# Substitutions in a nanobody directed at bacterial ribosomal protein uL24

Target, large ribosomal subunit protein uL24: MGARLKRNDKVVVLRGRDRGATGDVLRVLEGGRVIVSGVNLVKRHQSGQRFTESGIIEREAPIDASNVMLVDPKTDKPTRVRSGRDKDDKRVRIAAKSGSVLD

Starting nanobody: EVQLVESGGGLVQPGGSLRLSCAASGFSLFLHFTSWVRQAPGKGLEWIGRISALGETDYNPSLKSLVTISRDNSKNTLYLQMNSLRAEDTATYYCARQFNVGFIFEYWGQGTTVTVSS

Here is the predicted structure of the unmutated complex.
Amino acid sequence: MGARLKRNDKVVVLRGRDRGATGDVLRVLEGGRVIVSGVNLVKRHQSGQRFTESGIIEREAPIDASNVMLVDPKTDKPTRVRSGRDKDDKRVRIAAKSGSVLD
Amino acid sequence: EVQLVESGGGLVQPGGSLRLSCAASGFSLFLHFTSWVRQAPGKGLEWIGRISALGETDYNPSLKSLVTISRDNSKNTLYLQMNSLRAEDTATYYCARQFNVGFIFEYWGQGTTVTVSS
């Protein structure tokens, strides 16, 4: 089951303060971490920001990829992912439950 | 466009049961936190409970024994089952989609009215 998450995968959070939220993978980071839209929002103080508003913004911080599960775009349900081959013998990711090709 | 349409309200006797429906369109219910909220006449909003994208429910502790939230993904519909209804449960019942895990509701239905009366 070594299939990895990719940018633009939709995922659901399995653990932590954002458990049950969904979002799109914005970046895949080394060390088994990802950035997911709308998930793990943290407050950041923009440097040099005193002439407008408070300068506080929320940005997604990295989370461990083990804390999320891919959402099958055909069924909109969480799914495990397996490796497979398409008709041209290219490696693809397959939703384990539905059998849908994710690539 | 995102729409939420509640139905199933009406007049019910004390001690009775009622199931409300919320049909969603323009989005998949199971990709969002969706809540039931009610407003009794002349009162503020009271959160009833919600269901997450993982299918997990979370309830207002004061109502937990009286209500059950479920959904049917094939119909993109959320349900609120209410039992042992009392006059104080008379209210307009809304379904609402949350922005995130927080209690910020970005889309609301028009509501369905439940009247509990002899």

The site centred on target residues Asp18 to Thr22, where a loop runs into a strand, and extended to Lys10, Val12, Leu14 and Asp76. The nanobody's CDR1 lay across Lys10, Gly20 to Thr22 and Asp76, CDR2 covered Val12, Leu14, Arg19 and Gly20, and CDR3 reached Asp18. Residues are numbered sequentially along each chain, without an antibody numbering scheme.

All structures and effects on binding were computed from a model's assessment of the interface, and none was measured. Each variant was made from, and compared with, the best design up to that point, called the parent sequence.

## Ser52Leu

Ser52Leu in CDR2 gave much lower predicted affinity and was not kept. The serine had rested against target Gly20, whereas the variant could not be placed reliably on the target. Glycine allows a close approach to the backbone, which probably left too little room for leucine.

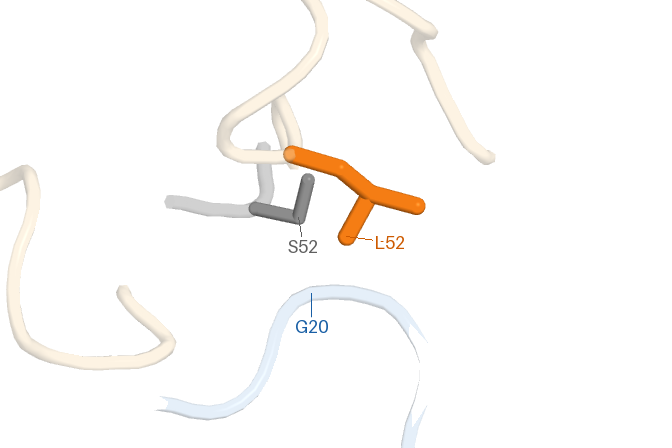
Ser52Leu overlaid on the parent pose near target Gly20, with the old side chain gray, the new one orange and target residues blue. Throughout, dashed lines are the polar contacts of just the one model drawn; the text goes by what most predictions agree on, which may be fewer bonds.

## Phe33Tyr

Predicted affinity fell sharply with Phe33Tyr in CDR1, and phenylalanine was retained. Its ring had covered target Gly20 and Ala21, but tyrosine yielded no dependable binding mode. The added hydroxyl may have been buried without space or a hydrogen-bond partner.

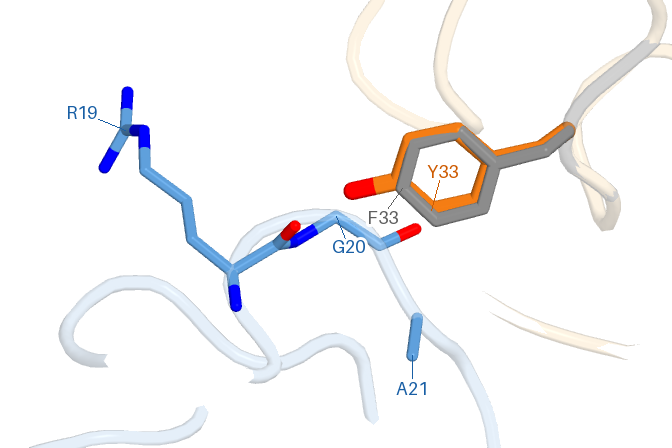
Phe33Tyr overlaid on the parent pose near target Arg19, Gly20 and Ala21.

## Val101Ala

Val101Ala in CDR3 raised predicted affinity and entered the parent sequence. Both side chains lay against target Asp18, so the contacts did not explain the gain.

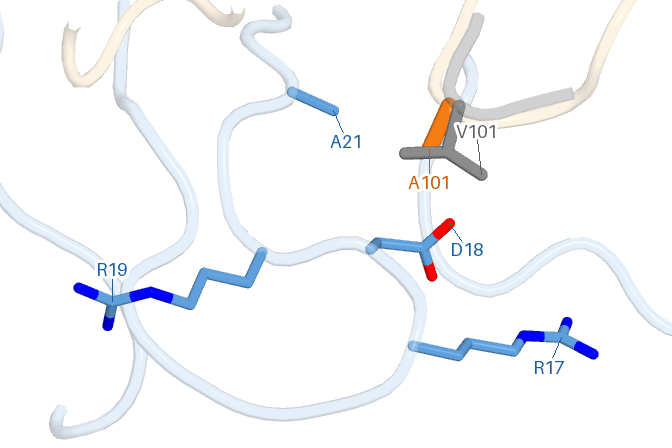
Val101Ala with target Arg17, Asp18, Arg19 and Ala21.

## Phe30Ser

With Phe30Ser in CDR1, predicted affinity was higher, and the substitution was carried forward. In the parent, phenylalanine leaned on target Asp76 and Lys77; serine only grazed Asp76. A small polar residue may have suited this charged loop by leaving it open to water.

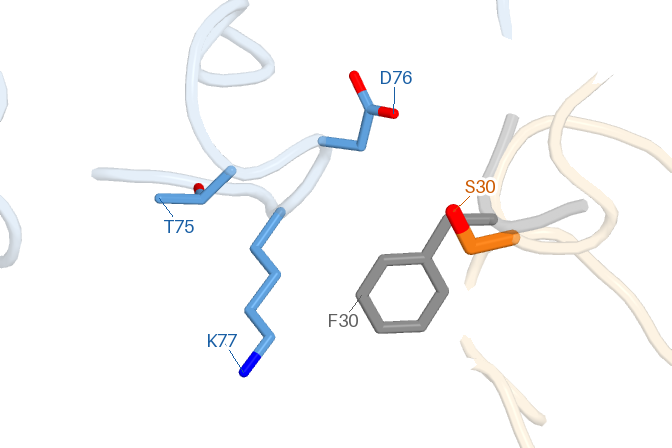
Phe30Ser with target Thr75, Asp76 and Lys77.

## Leu31His

The CDR1 variant Leu31His had far lower predicted affinity and was discarded. Leucine had contacted target Lys10 and Asp76 while its backbone hydrogen-bonded to Thr22. With histidine the complex was uncertain, perhaps because a flat, polar ring fitted poorly into leucine's space.

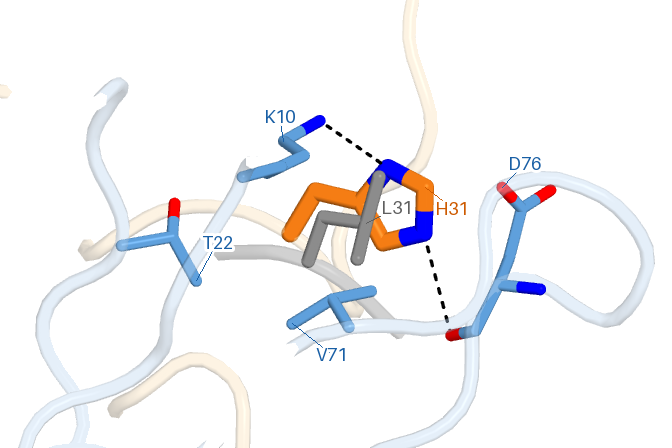
Leu31His with target Lys10, Thr22, Val71 and Asp76.

## Ser28Asn and Leu54Tyr

Together, Ser28Asn in CDR1 and Leu54Tyr in CDR2 greatly lowered predicted affinity, and neither was kept. Binder Ser28 had only brushed target Asp76, while Leu54 had nestled against target Val12, Arg19 and Gly20. The variant had no well-defined placement. Crowding by tyrosine was a plausible cause, but the substitutions were not tested separately.

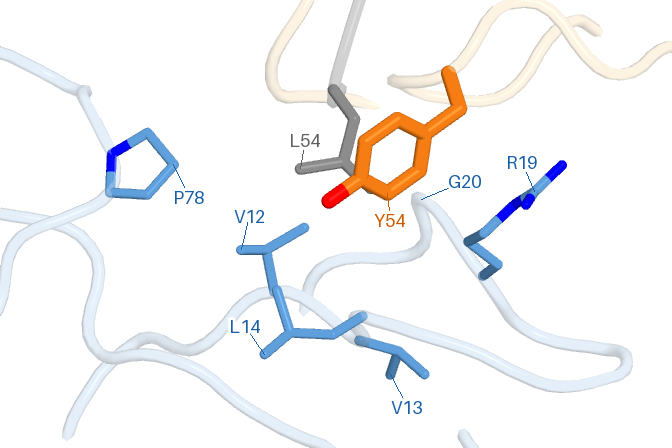
Leu54Tyr with target Val12, Leu14, Arg19 and Gly20.

## Ala53Phe

Ala53Phe in CDR2 was rejected, with much lower predicted affinity. Alanine had formed a main-chain hydrogen bond with the backbone of target Gly20, and no reliable complex emerged with phenylalanine. The ring probably kept the two backbones apart.

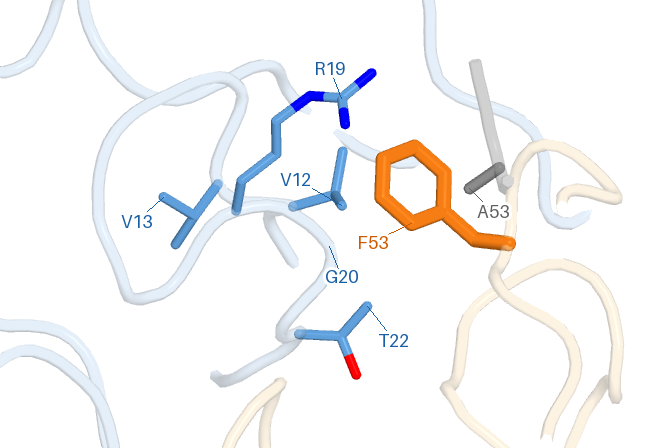
Ala53Phe with target Val12, Arg19, Gly20 and Thr22.

## Leu31Ile

Predicted affinity was far lower for Leu31Ile, so leucine stayed. Isoleucine preserved the contacts with target Lys10 and Asp76 and the backbone hydrogen bond to Thr22, leaving the loss unexplained. Branching closer to the main chain may have strained the fit of CDR1.

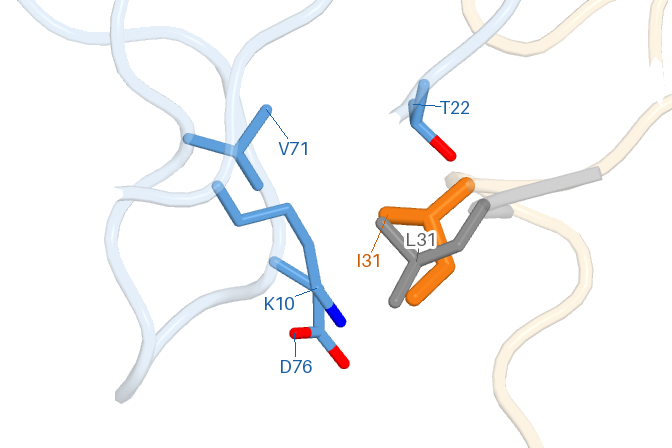
Leu31Ile with target Lys10, Thr22, Val71 and Asp76.

## Glu56Asp

Glu56Asp in CDR2 left predicted affinity essentially unchanged and was not adopted. The shorter acid maintained the salt bridge to target Arg19, and binder Leu54 gained contact with target Leu14. The flexible arginine could apparently accommodate either length.

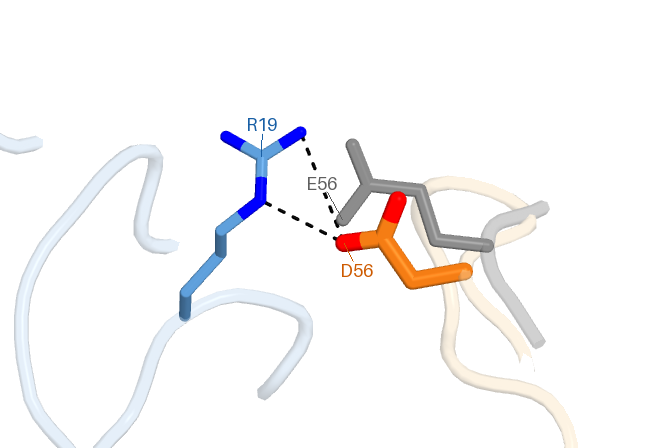
Glu56Asp with target Arg19.

## Asn100Thr

Asn100Thr in CDR3 lowered predicted affinity and was dropped. In the parent, asparagine hydrogen-bonded to the backbone of target Gly38. Threonine touched that residue without forming the bond, probably because its hydroxyl lacked the amide's reach.

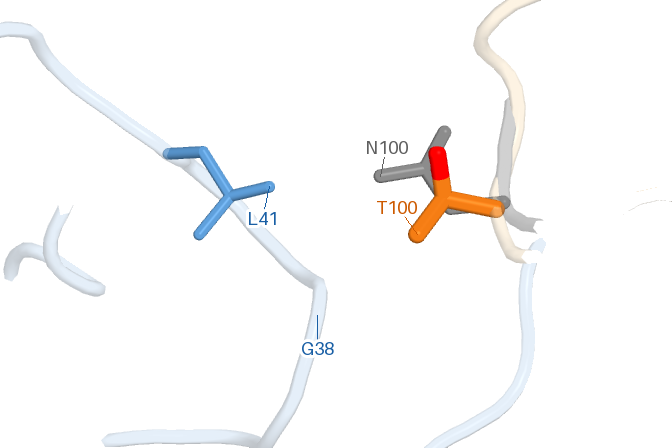
Asn100Thr with target Gly38 and Leu41.

## Phe99Ala

Predicted affinity was about the same with Phe99Ala in CDR3, and the parent sequence stood. Phenylalanine had skimmed target Leu41, whereas alanine made no persistent contact. The hydrogen bond from binder Asn100 to target Gly38 also disappeared, suggesting that this bond alone did not account for the preference for asparagine.

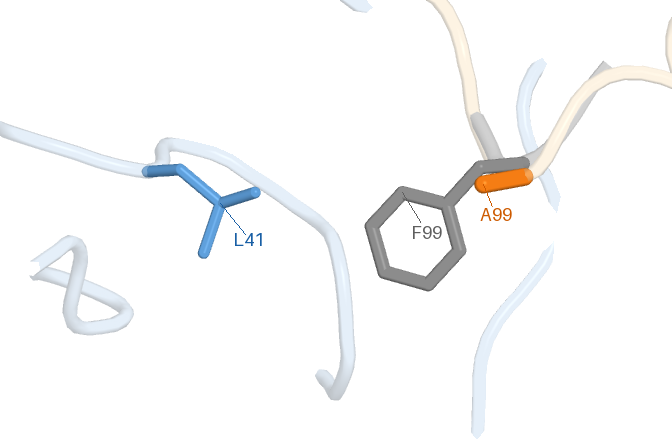
Phe99Ala with target Leu41.

## Asn100Gly

The Asn100Gly variant had lower predicted affinity and was set aside. Asparagine's bond to target Gly38 gave way to faint contacts with Ala21, Thr22 and Gly38, although binder Ala101 gained a backbone-to-backbone hydrogen bond with Gly38. Removing the side chain may have left a gap or loosened CDR3.

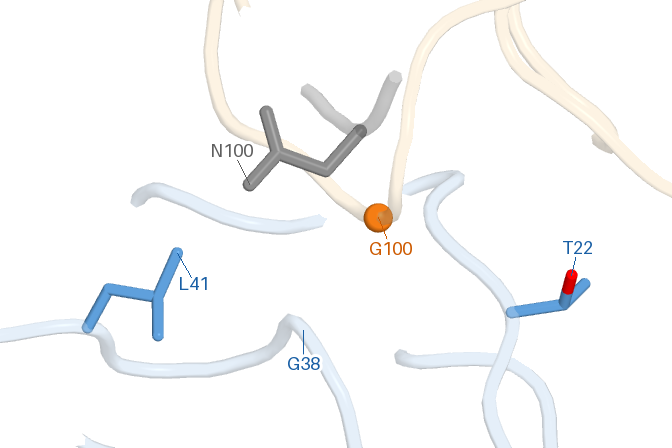
Asn100Gly with target Thr22, Gly38 and Leu41.

## Ala101His

Ala101His caused a large drop in predicted affinity and was not retained. Alanine had sat lightly against target Arg17, Asp18 and Ala21, and the variant's position on the target was uncertain. A rigid ring may have been difficult to accommodate beside this loop.

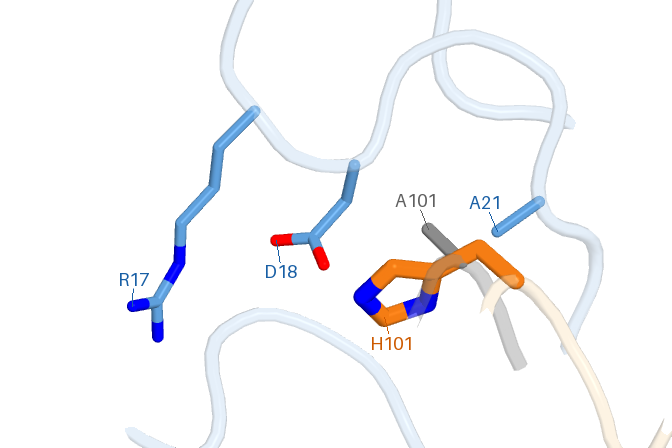
Ala101His with target Arg17, Asp18 and Ala21.

## Ser52Asp and Leu54Lys

Predicted affinity was much lower when Ser52Asp and Leu54Lys were combined, and both were discarded. Both original residues had contacted target Gly20, with leucine also reaching Val12 and Arg19. The variant gave no trustworthy complex. Burial of either charge, or repulsion between lysine and target Arg19, could have been responsible.

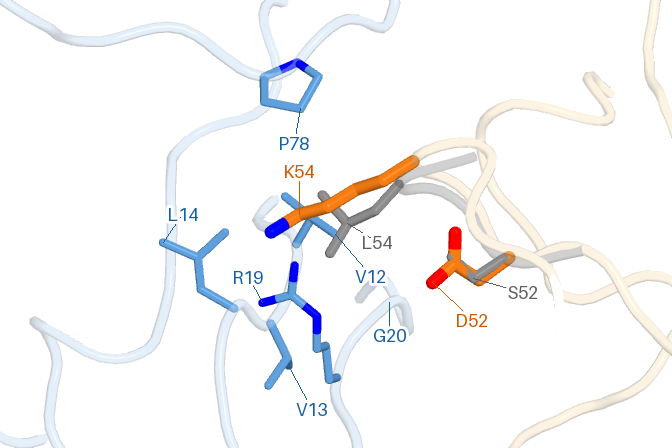
Ser52Asp and Leu54Lys overlaid on the parent pose near target Val12, Leu14, Arg19 and Gly20.

## Ala101Tyr

With Ala101Tyr, predicted affinity fell steeply, and alanine remained. Its light contacts with target Arg17, Asp18 and Ala21 gave way to a poorly defined interface. As with histidine, the ring may have disturbed the approach of CDR3.

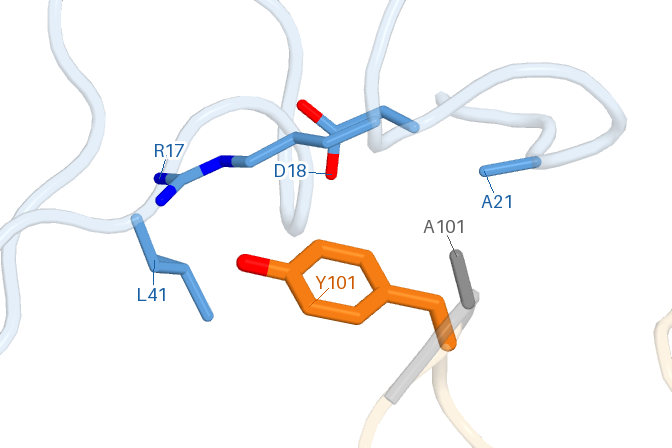
Ala101Tyr with target Arg17, Asp18, Ala21 and Leu41.

## Leu31Gln

Leu31Gln gave far lower predicted affinity and was rejected. Leucine had engaged target Lys10, Thr22 and Asp76, but the glutamine variant could not be positioned with confidence. Taken with histidine and isoleucine, this suggested a need for leucine's particular shape as well as its nonpolar character.

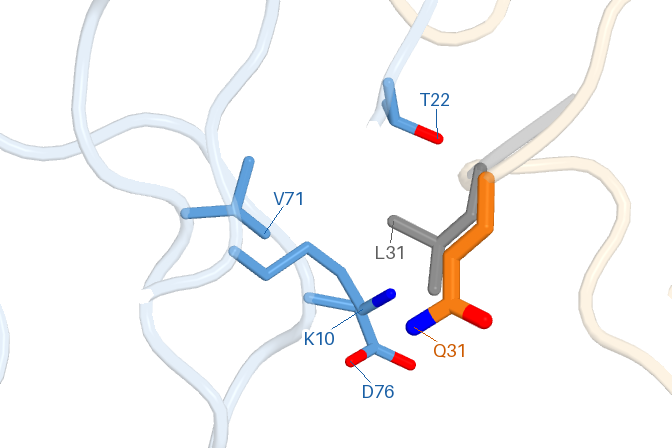
Leu31Gln overlaid on the parent pose near target Lys10, Thr22, Val71 and Asp76.

## Gly102Tyr

Predicted affinity was higher with Gly102Tyr in CDR3, which joined Ser30 and Ala101 in the parent sequence. Glycine had made no lasting contact, whereas tyrosine lay against target Leu41 and hydrogen-bonded to its backbone. Binder Phe99 also settled onto Leu41, and binder Asn100 gained contact with target Ala21 and a hydrogen bond to the Thr22 backbone. The substitution probably both covered a hydrophobic patch and steadied the loop.

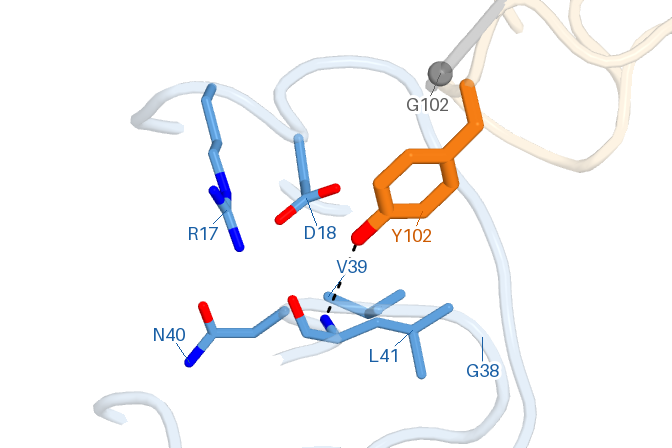
Gly102Tyr with target Arg17, Asp18 and Gly38 to Leu41.

## Ala101Trp

Ala101Trp lowered predicted affinity and was not carried forward. Where alanine had grazed target Arg17, Asp18 and Ala21, tryptophan pressed against Asp18 and hydrogen-bonded to the Arg19 backbone. Binder Leu31 gained contact with target Val71, but binder Ser52 lost its contact with Gly20. The indole may have shifted the nanobody at a cost that outweighed the added contacts.

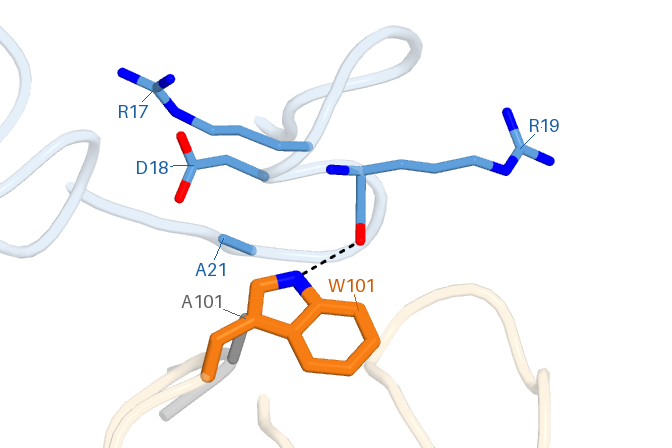
Ala101Trp with target Arg17, Asp18, Arg19 and Ala21.

## Thr34Met and Ala101Val

Combining Thr34Met in CDR1 with Ala101Val raised predicted affinity, and both were kept. Neither threonine nor methionine contacted the target consistently. Valine sat more firmly against target Asp18 than alanine had, and binder Ser28 regained the hydrogen bond to target Asp76 present in the starting design. Alanine had earlier been preferred to valine, so methionine may have helped from within the nanobody, or valine may have suited the altered CDR3. Their contributions could not be separated.

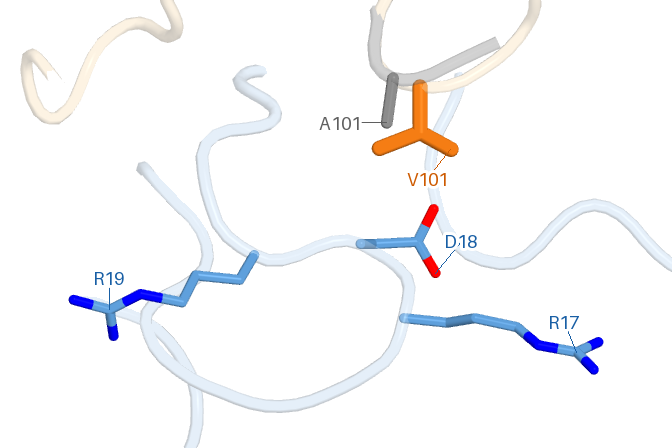
Ala101Val with target Arg17, Asp18 and Arg19.

## Phe30Ser, Thr34Met and Gly102Tyr combined

The best design carried these three net substitutions, and its predicted affinity was much higher than that of the starting nanobody. Its interface was modelled with confidence.

Final nanobody: EVQLVESGGGLVQPGGSLRLSCAASGFSLSLHFMSWVRQAPGKGLEWIGRISALGETDYNPSLKSLVTISRDNSKNTLYLQMNSLRAEDTATYYCARQFNVYFIFEYWGQGTTVTVSS

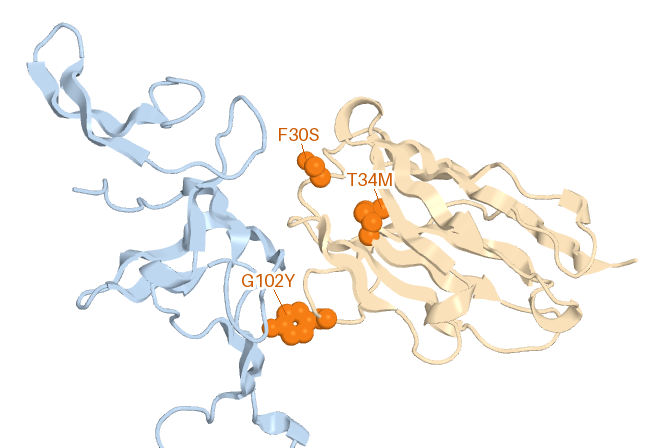
The final complex, with the target pale blue, the nanobody pale orange and side chains that differ from the start as orange spheres.

## What uL24 wants from a binder

The predictions favored a close fit around target Gly20 and Ala21, with small binder residues at 52 and 53, phenylalanine at 33 and leucine at 31. Binder Leu54 covered target Val12, although it was varied only in paired substitutions. Either acid at binder position 56 served to pair with target Arg19, and serine was preferred to phenylalanine at 30, beside target Asp76.

In CDR3, the predictions favored Asn100 against the backbone of target Thr22 and Gly38, a compact alanine or valine at 101, and Tyr102 against target Leu41. Binder Phe99 was dispensable when tested, before Tyr102 was present, and Met34 was supported only together with Val101.

The predictions argued against bulky residues at 52 and 53, aromatic rings at 101, shorter residues at 100 and paired charges at 52 and 54. Even the conservative substitutions Leu31Ile and Phe33Tyr carried large predicted costs.